Side-chain variation in a minibinder against a thioredoxin family protein

The surface covered by the binder consists of a tryptophan-bearing loop, the start of the helix that follows it, and several charged residues nearby. It belongs to a thioredoxin family protein, and the binder is a helical minibinder of 84 residues. All structures and effects on binding described here come from a predictive model, not from laboratory measurement.

Target sequence: MSYCEEFATRAPARAELEAAPGLLLLEFGAPWCGHCRAAQPPLRALLEGRDDVTHVKVEDGKGRPLGRAFGVKLWPTLVLLRDGEEQARVVRPRAIDDLQPLARALARESAASRESMQDTRDLDVG

Starting binder: QNYEQVMALNPAQALEELIATQNRVMEKYGGEGPDIIRSVFKQVIQMLIDEGKIASPSAVKSLSTEEQGDMRKRMILLLQKYLQ

This is the structural model for those sequences.
Amino acid sequence: MSYCEEFATRAPARAELEAAPGLLLLEFGAPWCGHCRAAQPPLRALLEGRDDVTHVKVEDGKGRPLGRAFGVKLWPTLVLLRDGEEQARVVRPRAIDDLQPLARALARESAASRESMQDTRDLDVG
Amino acid sequence: QNYEQVMALNPAQALEELIATQNRVMEKYGGEGPDIIRSVFKQVIQMLIDEGKIASPSAVKSLSTEEQGDMRKRMILLLQKYLQ
């Protein structure tokens, strides 16, 4: 479920992005893009063993406004969202080290999730 | 001359040369660069269909590493015409 090979047939609507709970990794690019192809191995490695991230490949270009809404200028651009809010982004990764901003954000989300559950378990009134 | 150099590339080398070639097209043509590259990609896909190597555009994802390398070499050669 986490790593997706296929570009979506249609870009997600903004309402879908706003309603998507949890971690969503948007990948903006094009099927013909060499930089996009080069980014796939490290991206697969980043997502290996995860089932808590939804990965969506979005084609960008003329007539496709979602990339403009996210300020995408180069392909690929990878944008990590949590509950519709951008947490990190990376442009043109070539190796796993280039994905560290995403990796750090994913680690923070896991830690934040544990802290939230612990707060609820403590039955805090304040 | 350059044809022979491109045809000798292995699949990994072909990807790197395709990246470099696409970058040069983008640099030279600016906002028109993506349209040129997309047009060449579609042309190469049609060539593969006409040659019976794939049944449809969606079959590109199922190409072997070697076949993808060949596709990329075709793209490089066609894109280089825009860089003359």
């Amino acid at each position: 479920m986490s790593y997706c090979e296929e570009f979506a047939t249609r870009a997600p609507a903004r309402a879908e992005l706003e309603a998507a709970p949890g971690l969503l990794l948007l990948e903006f690019g094009a099927p013909w893009c060499g930089h996009c192809r080069a980014a796939q191995p490290p991206l697969r490695a980043l997502l290996e063993g995860r089932d808590d991230v939804t990965h969506v490949k979005v084609e960008d270009g003329k007539g496709r406004p979602l990339g403009r809404a996210f300020g995408v200028k180069l392909w690929p651009t990878l944008v990590l969202l949590r509950d519709g809010e951008e947490q990190a982004r990376v442009v043109r990764p070539r190796a796993i080290d280039d994905l560290q901003p995403l990796a750090r954000a994913l680690a923070r989300e896991s830690a934040a999730s544990r802290e939230s559950m612990q707060d609820t378990r403590d039955l805090d009134v304040g | 001359q350059n044809y022979e150099q491109v045809m000798a590339l292995n699949p990994a080398q072909a990807l790197e040369e395709l990246i470099a070639t696409q970058n040069r097209v983008m640099e030279k043509y600016g906002g028109e660069g993506p349209d040129i590259i997309r047009s060449v990609f579609k042309q190469v896909i049609q060539m593969l269909i006409d040659e019976g190597k794939i049944a449809s555009p969606s079959a590109v994802k199922s190409l072997s590493t070697e076949e993808q390398g060949d596709m990329r070499k075709r793209m490089i050669l066609l894109l280089q015409k825009y860089l003359q």

Initially, the binder's second helix lies against target G34, H35, R37 and A38, while its third surrounds target W32. Each candidate is made from, and compared with, the incumbent, the best design so far. Mutations always refer to the binder.

The first candidate carries K61->Y, and predicted binding rises relative to the starting design. In the fourth helix, the lysine forms a salt bridge with target E6, whereas the tyrosine rests against target E5, E6 and P31. A broad ring may suit these loops better than a single charge pair, although an unfavourable approach of binder R72 to target R37 also disappears. The mutation is retained.

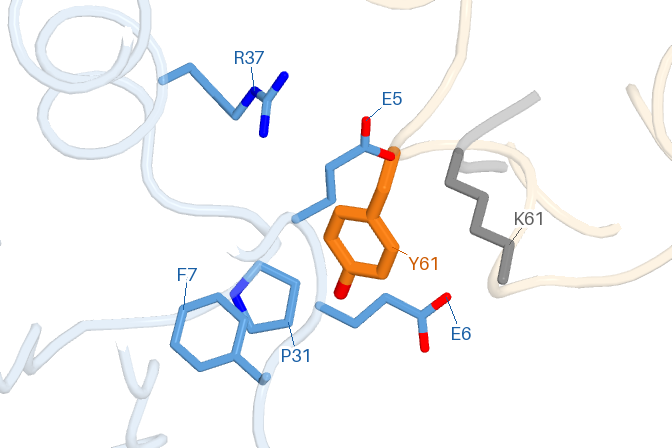
K61->Y with target E5, E6, F7, P31 and R37, the old side chain in gray, the new in orange and target residues in blue. In every panel, a dashed line is a polar contact in that particular model; the text follows the consensus of the predictions, so the two can differ.

Against the incumbent, the I37->K candidate is predicted to be the weaker binder. The third-helix isoleucine lies against target W32, but the lysine pairs with target E18 in a different binding pose. A charge probably makes a poor partner for the tryptophan here, and I37 stays.

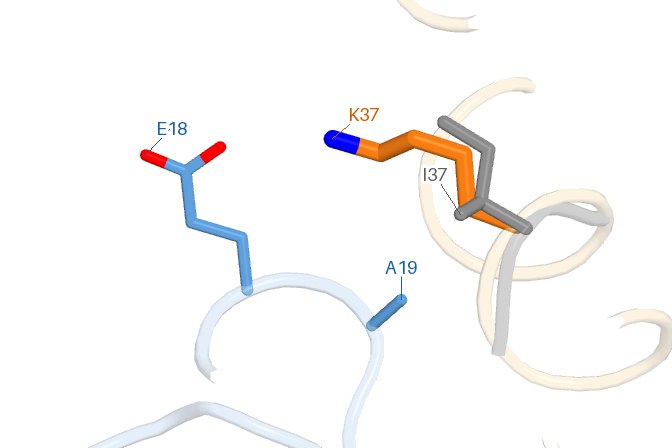
I37->K with target E18 and A19, the old binder superimposed on the new pose.

Together, I19->N and F41->I are predicted to make the binder hold far less tightly. Binder I19 covers target G34 and H35, and binder F41 covers target P31 and W32; the candidate has no reliable placement. Lost nonpolar packing is a plausible cause, but neither mutation can be singled out, and both are discarded.

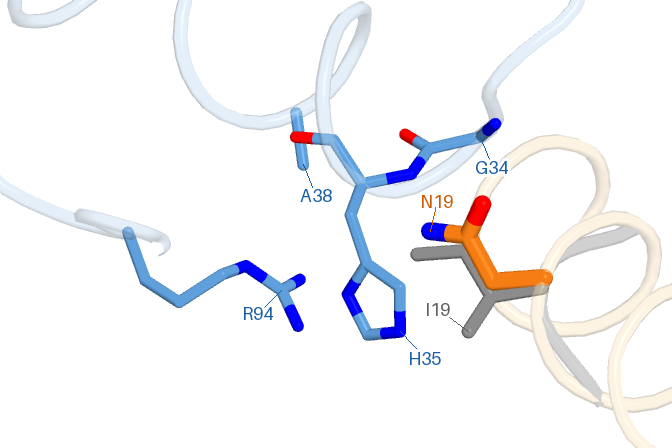
I19->N, superimposed on the incumbent's pose, with target G34, H35, A38 and R94.

For R38->F, we expect much weaker binding than the incumbent's. The third-helix arginine contacts target W32 while lying near the like charge of target R64. Phenylalanine removes that charge, yet no dependable pose results, so relieving repulsion appears insufficient. The incumbent stands.

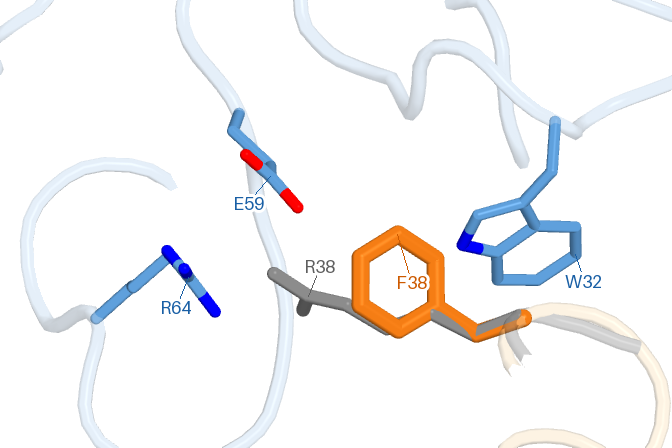
R38->F, superimposed on the incumbent's pose, with target W32, E59 and R64.

With R38->E, the modelled interaction is strongly favoured. Glutamate preserves the contact with target W32 and removes the positive charge near target R64. It also approaches the negative charge of target E59, however, so electrostatics offers at best a partial explanation. This candidate becomes the incumbent.

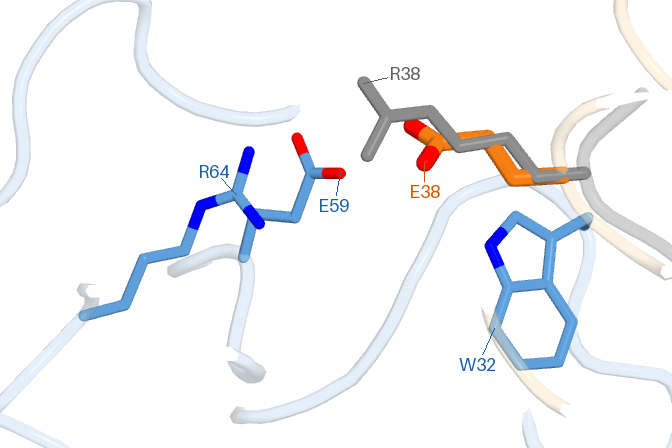
R38->E with target W32, E59 and R64.

E16->R sends predicted binding sharply down. The second-helix glutamate forms a salt bridge with target R94, and with arginine the binder cannot be placed with confidence. The reversal presumably turns attraction into repulsion, and E16 is kept.

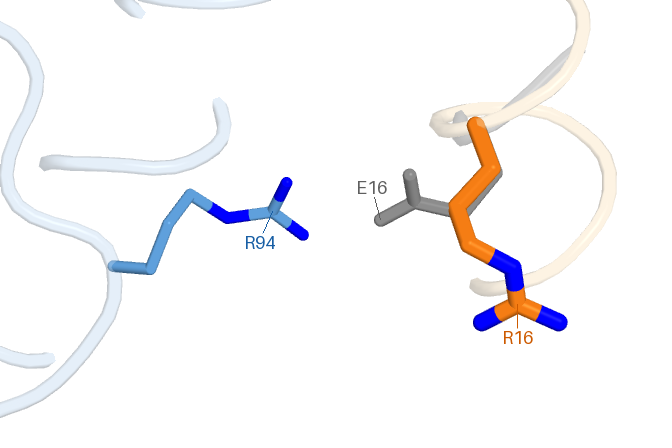
E16->R, superimposed on the incumbent's pose, with target R94.

The F41->W candidate is predicted to bind about as well as the incumbent. Either ring lies against target P31 and W32, suggesting that there is room for a larger aromatic group but little to gain from it. Phenylalanine remains.

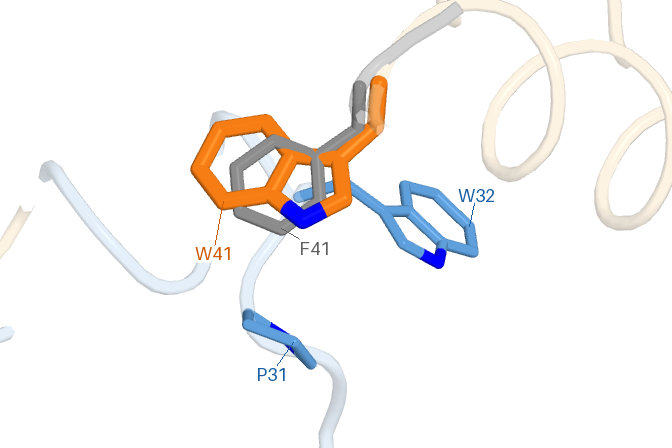
F41->W with target P31 and W32.

Combining I19->Q with N23->M greatly loosens the computed association. In the second helix, I19 packs against target G34 and H35, while binder N23 only grazes that histidine. The candidate lacks a reliable pose and is dropped. A polar replacement for I19 is again a suspect, though not an isolated one.

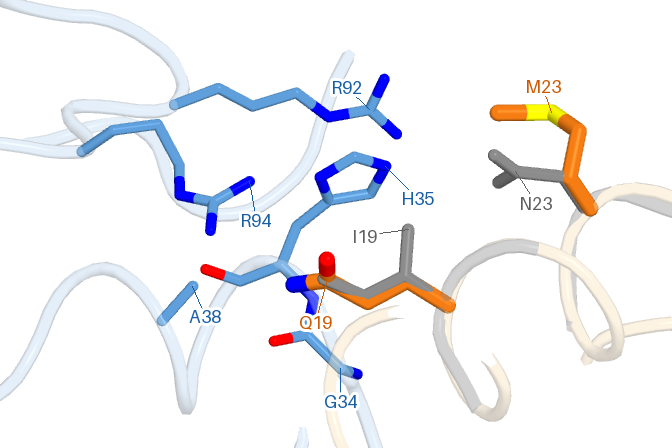
I19->Q and N23->M, superimposed on the incumbent's pose, with target G34, H35, A38, R92 and R94.

For E38->H, binding is expected to be weaker than the incumbent's. Histidine still meets target W32 and avoids the like-charge pairing with target E59, so the contacts do not explain the decline. Glutamate stays.

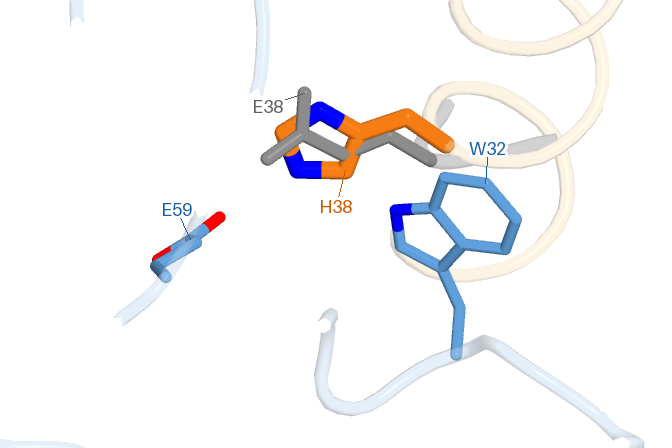
E38->H with target W32 and E59.

Under E38->R and S58->P, the predicted interaction is strongly disfavoured. Binder E38 contacts target W32, and binder S58 brushes target E6, but the candidate has no trustworthy pose and is rejected. Restoring arginine undoes the earlier gain. Since the earlier arginine design did have a defined pose, proline probably adds harm, perhaps by disturbing the fourth helix.

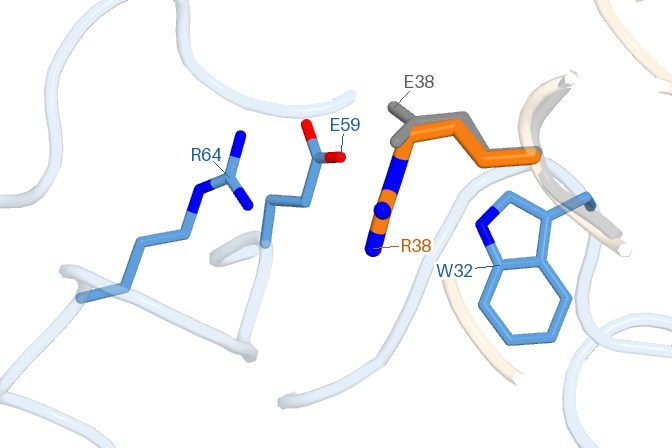
E38->R, superimposed on the incumbent's pose, with target W32, E59 and R64.

F41->Y with M75->E moves predicted binding up. Tyrosine maintains the packing against target P31 and W32. In the fifth helix, a methionine that scarcely reaches target W32 gives way to a glutamate that forms a salt bridge with target R37, while binder L15 loses contact with target G34. The new charge pair is a plausible source of the gain, but the two effects are not separated. Both mutations are carried forward.

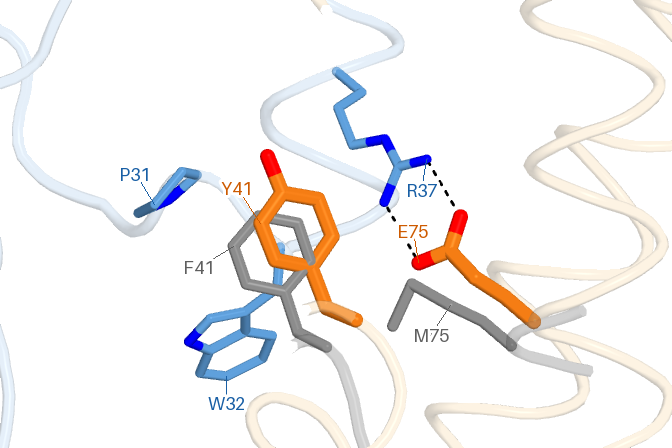
F41->Y and M75->E with target P31, W32 and R37.

Relative to this incumbent, the candidate with L18->W and R72->Y is the weaker binder in the model. Binder L18 hardly touches target R37, and binder R72 places a like charge beside it. Both new rings pack against that arginine, with the tryptophan also reaching target W32 and G34, and binder S58 gains packing and a hydrogen bond with target E6. However, the salt bridge from binder E75 to target R37 is lost, which may outweigh these additions. Neither mutation is kept.

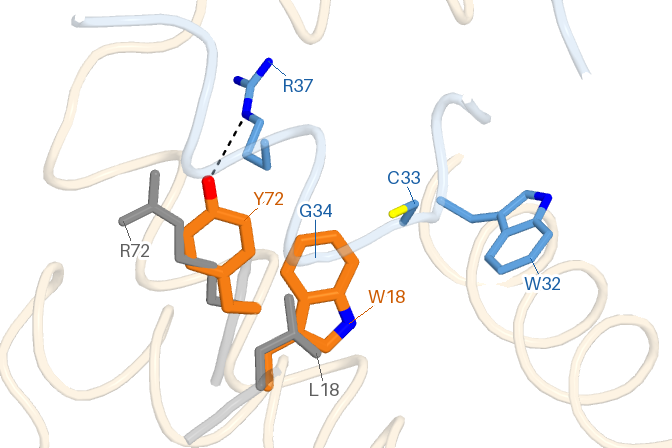
L18->W and R72->Y with target W32, C33, G34 and R37.

I37->H and Y41->I together make the predicted grip much looser. Both original side chains lie against target W32, the tyrosine also meeting target P31, and no convincing pose survives their replacement. The pair likely spoils the fit around the tryptophan and is set aside.

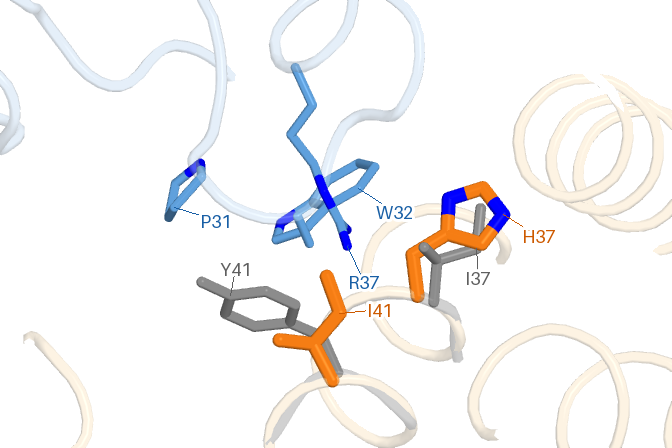
I37->H and Y41->I, superimposed on the incumbent's pose, with target P31, W32 and R37.

For Q80->R, we expect binding on par with the incumbent's. Neither side chain at this fifth-helix position makes a persistent contact with the target, consistent with the neutral result. Glutamine remains.

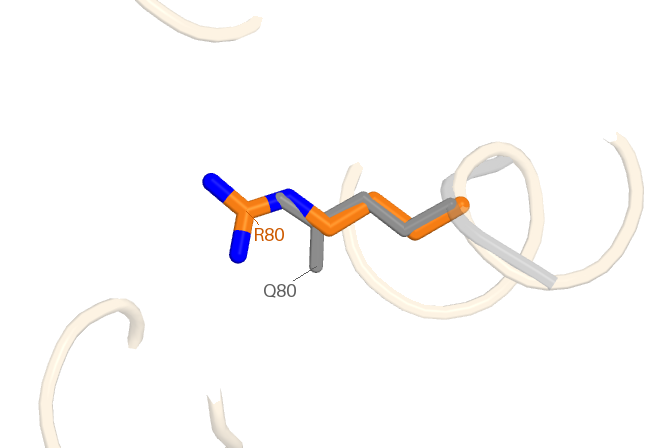
Q80->R, with no target residue near enough to be drawn.

With N23->D, the computed interaction is essentially unaffected. A glancing contact with target H35 becomes a hydrogen bond, whose benefit may be offset by the cost of drawing a charged group out of water. The mutation is not adopted.

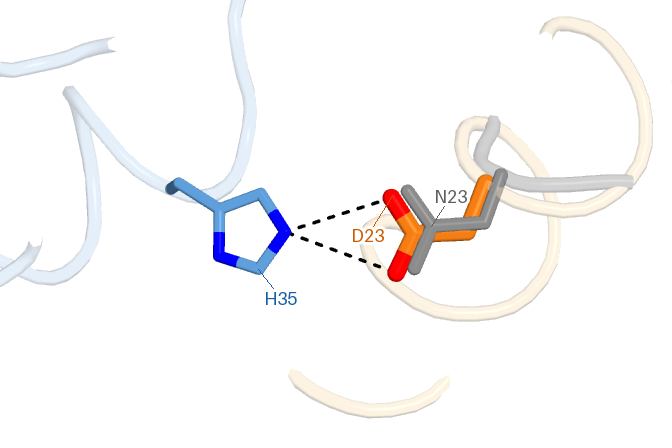
N23->D with target H35.

E75->D brings predicted binding far below the incumbent's. Aspartate still forms the salt bridge with target R37, and binder R72 no longer sits close to that arginine, so the contacts leave the loss unexplained. The shorter side chain may reach its partner only with poorer geometry. E75 is retained.

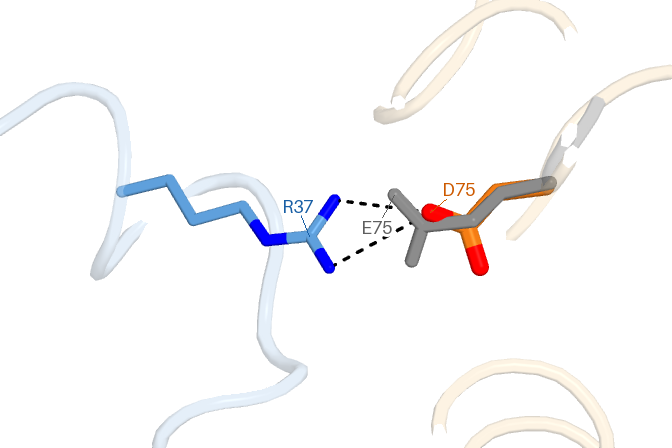
E75->D with target R37.

Compared with the incumbent, the M71->Q candidate is predicted to be an equally good binder. Both side chains merely skim target R37 from the fifth helix, so added polarity probably matters little. Methionine stays.

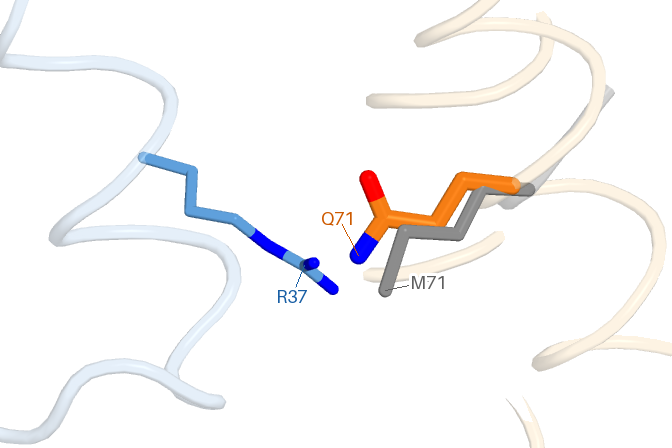
M71->Q with target R37.

E38->R alone leaves the modelled binder holding about as tightly as before. Arginine keeps the contact with target W32 and removes the like charge near target E59. The large advantage of glutamate seen earlier therefore seems to depend on the surrounding sequence, which now includes binder Y41 and E75. The incumbent keeps E38.

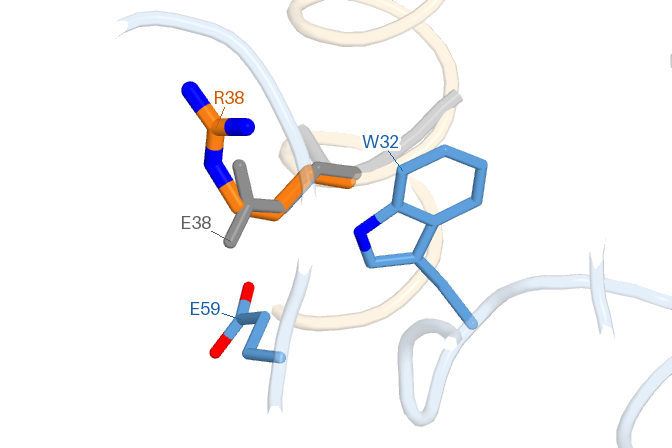
E38->R with target W32 and E59.

For E38->D with E75->R, expected binding is far weaker than the incumbent's. One mutation shortens a side chain resting on target W32, and the other reverses the charge paired with target R37. No reliable pose emerges. Repulsion from that arginine is plausible, but either mutation could contribute, and both are rejected.

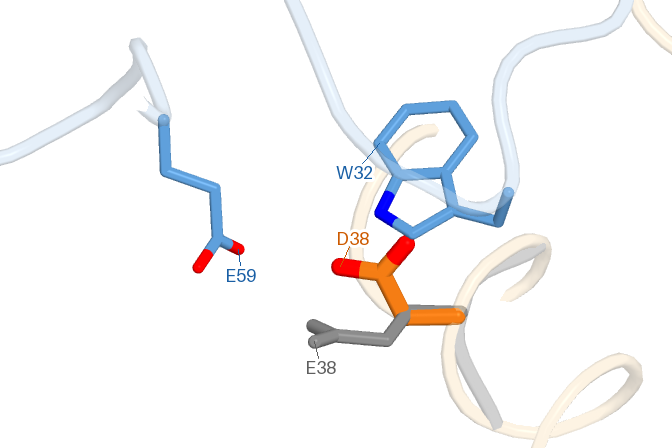
E38->D, superimposed on the incumbent's pose, with target W32 and E59.

The best design overall carries R38->E, F41->Y, K61->Y and M75->E. It is predicted to bind far better than the starting design, and its interface is modelled with confidence.

Final binder: QNYEQVMALNPAQALEELIATQNRVMEKYGGEGPDIIESVYKQVIQMLIDEGKIASPSAVYSLSTEEQGDMRKREILLLQKYLQ

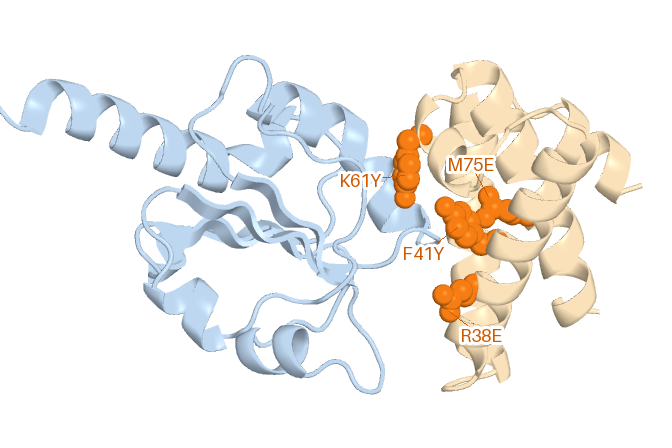
The final complex, with the target in pale blue, the binder in pale orange and side chains that differ from the start as orange spheres.

The predictions favour a binder that encloses target W32, here with P34, I37, E38 and Y41. Binder position 37 appears to need a nonpolar side chain, and position 41 accepts all three large aromatics. Glutamate is the best-supported choice at position 38, although arginine matches it in the final background; phenylalanine and histidine fare worse where tried. Along the binder's second helix, L15 and I19 supply nonpolar packing, and Q22 hydrogen-bonds to the backbone of target W32 and G34.

Around this centre, the predictions favour binder E16 opposite target R94, glutamate rather than aspartate at binder position 75 opposite target R37, and binder Y61 against target E5 and E6. They argue against reversing either salt bridge and, on the evidence of paired mutations, against polar residues at binder position 19, proline at 58, and bulky rings at 18 and 72 together. Additional contacts alone do not ensure stronger predicted binding, particularly when they displace an existing charge pair.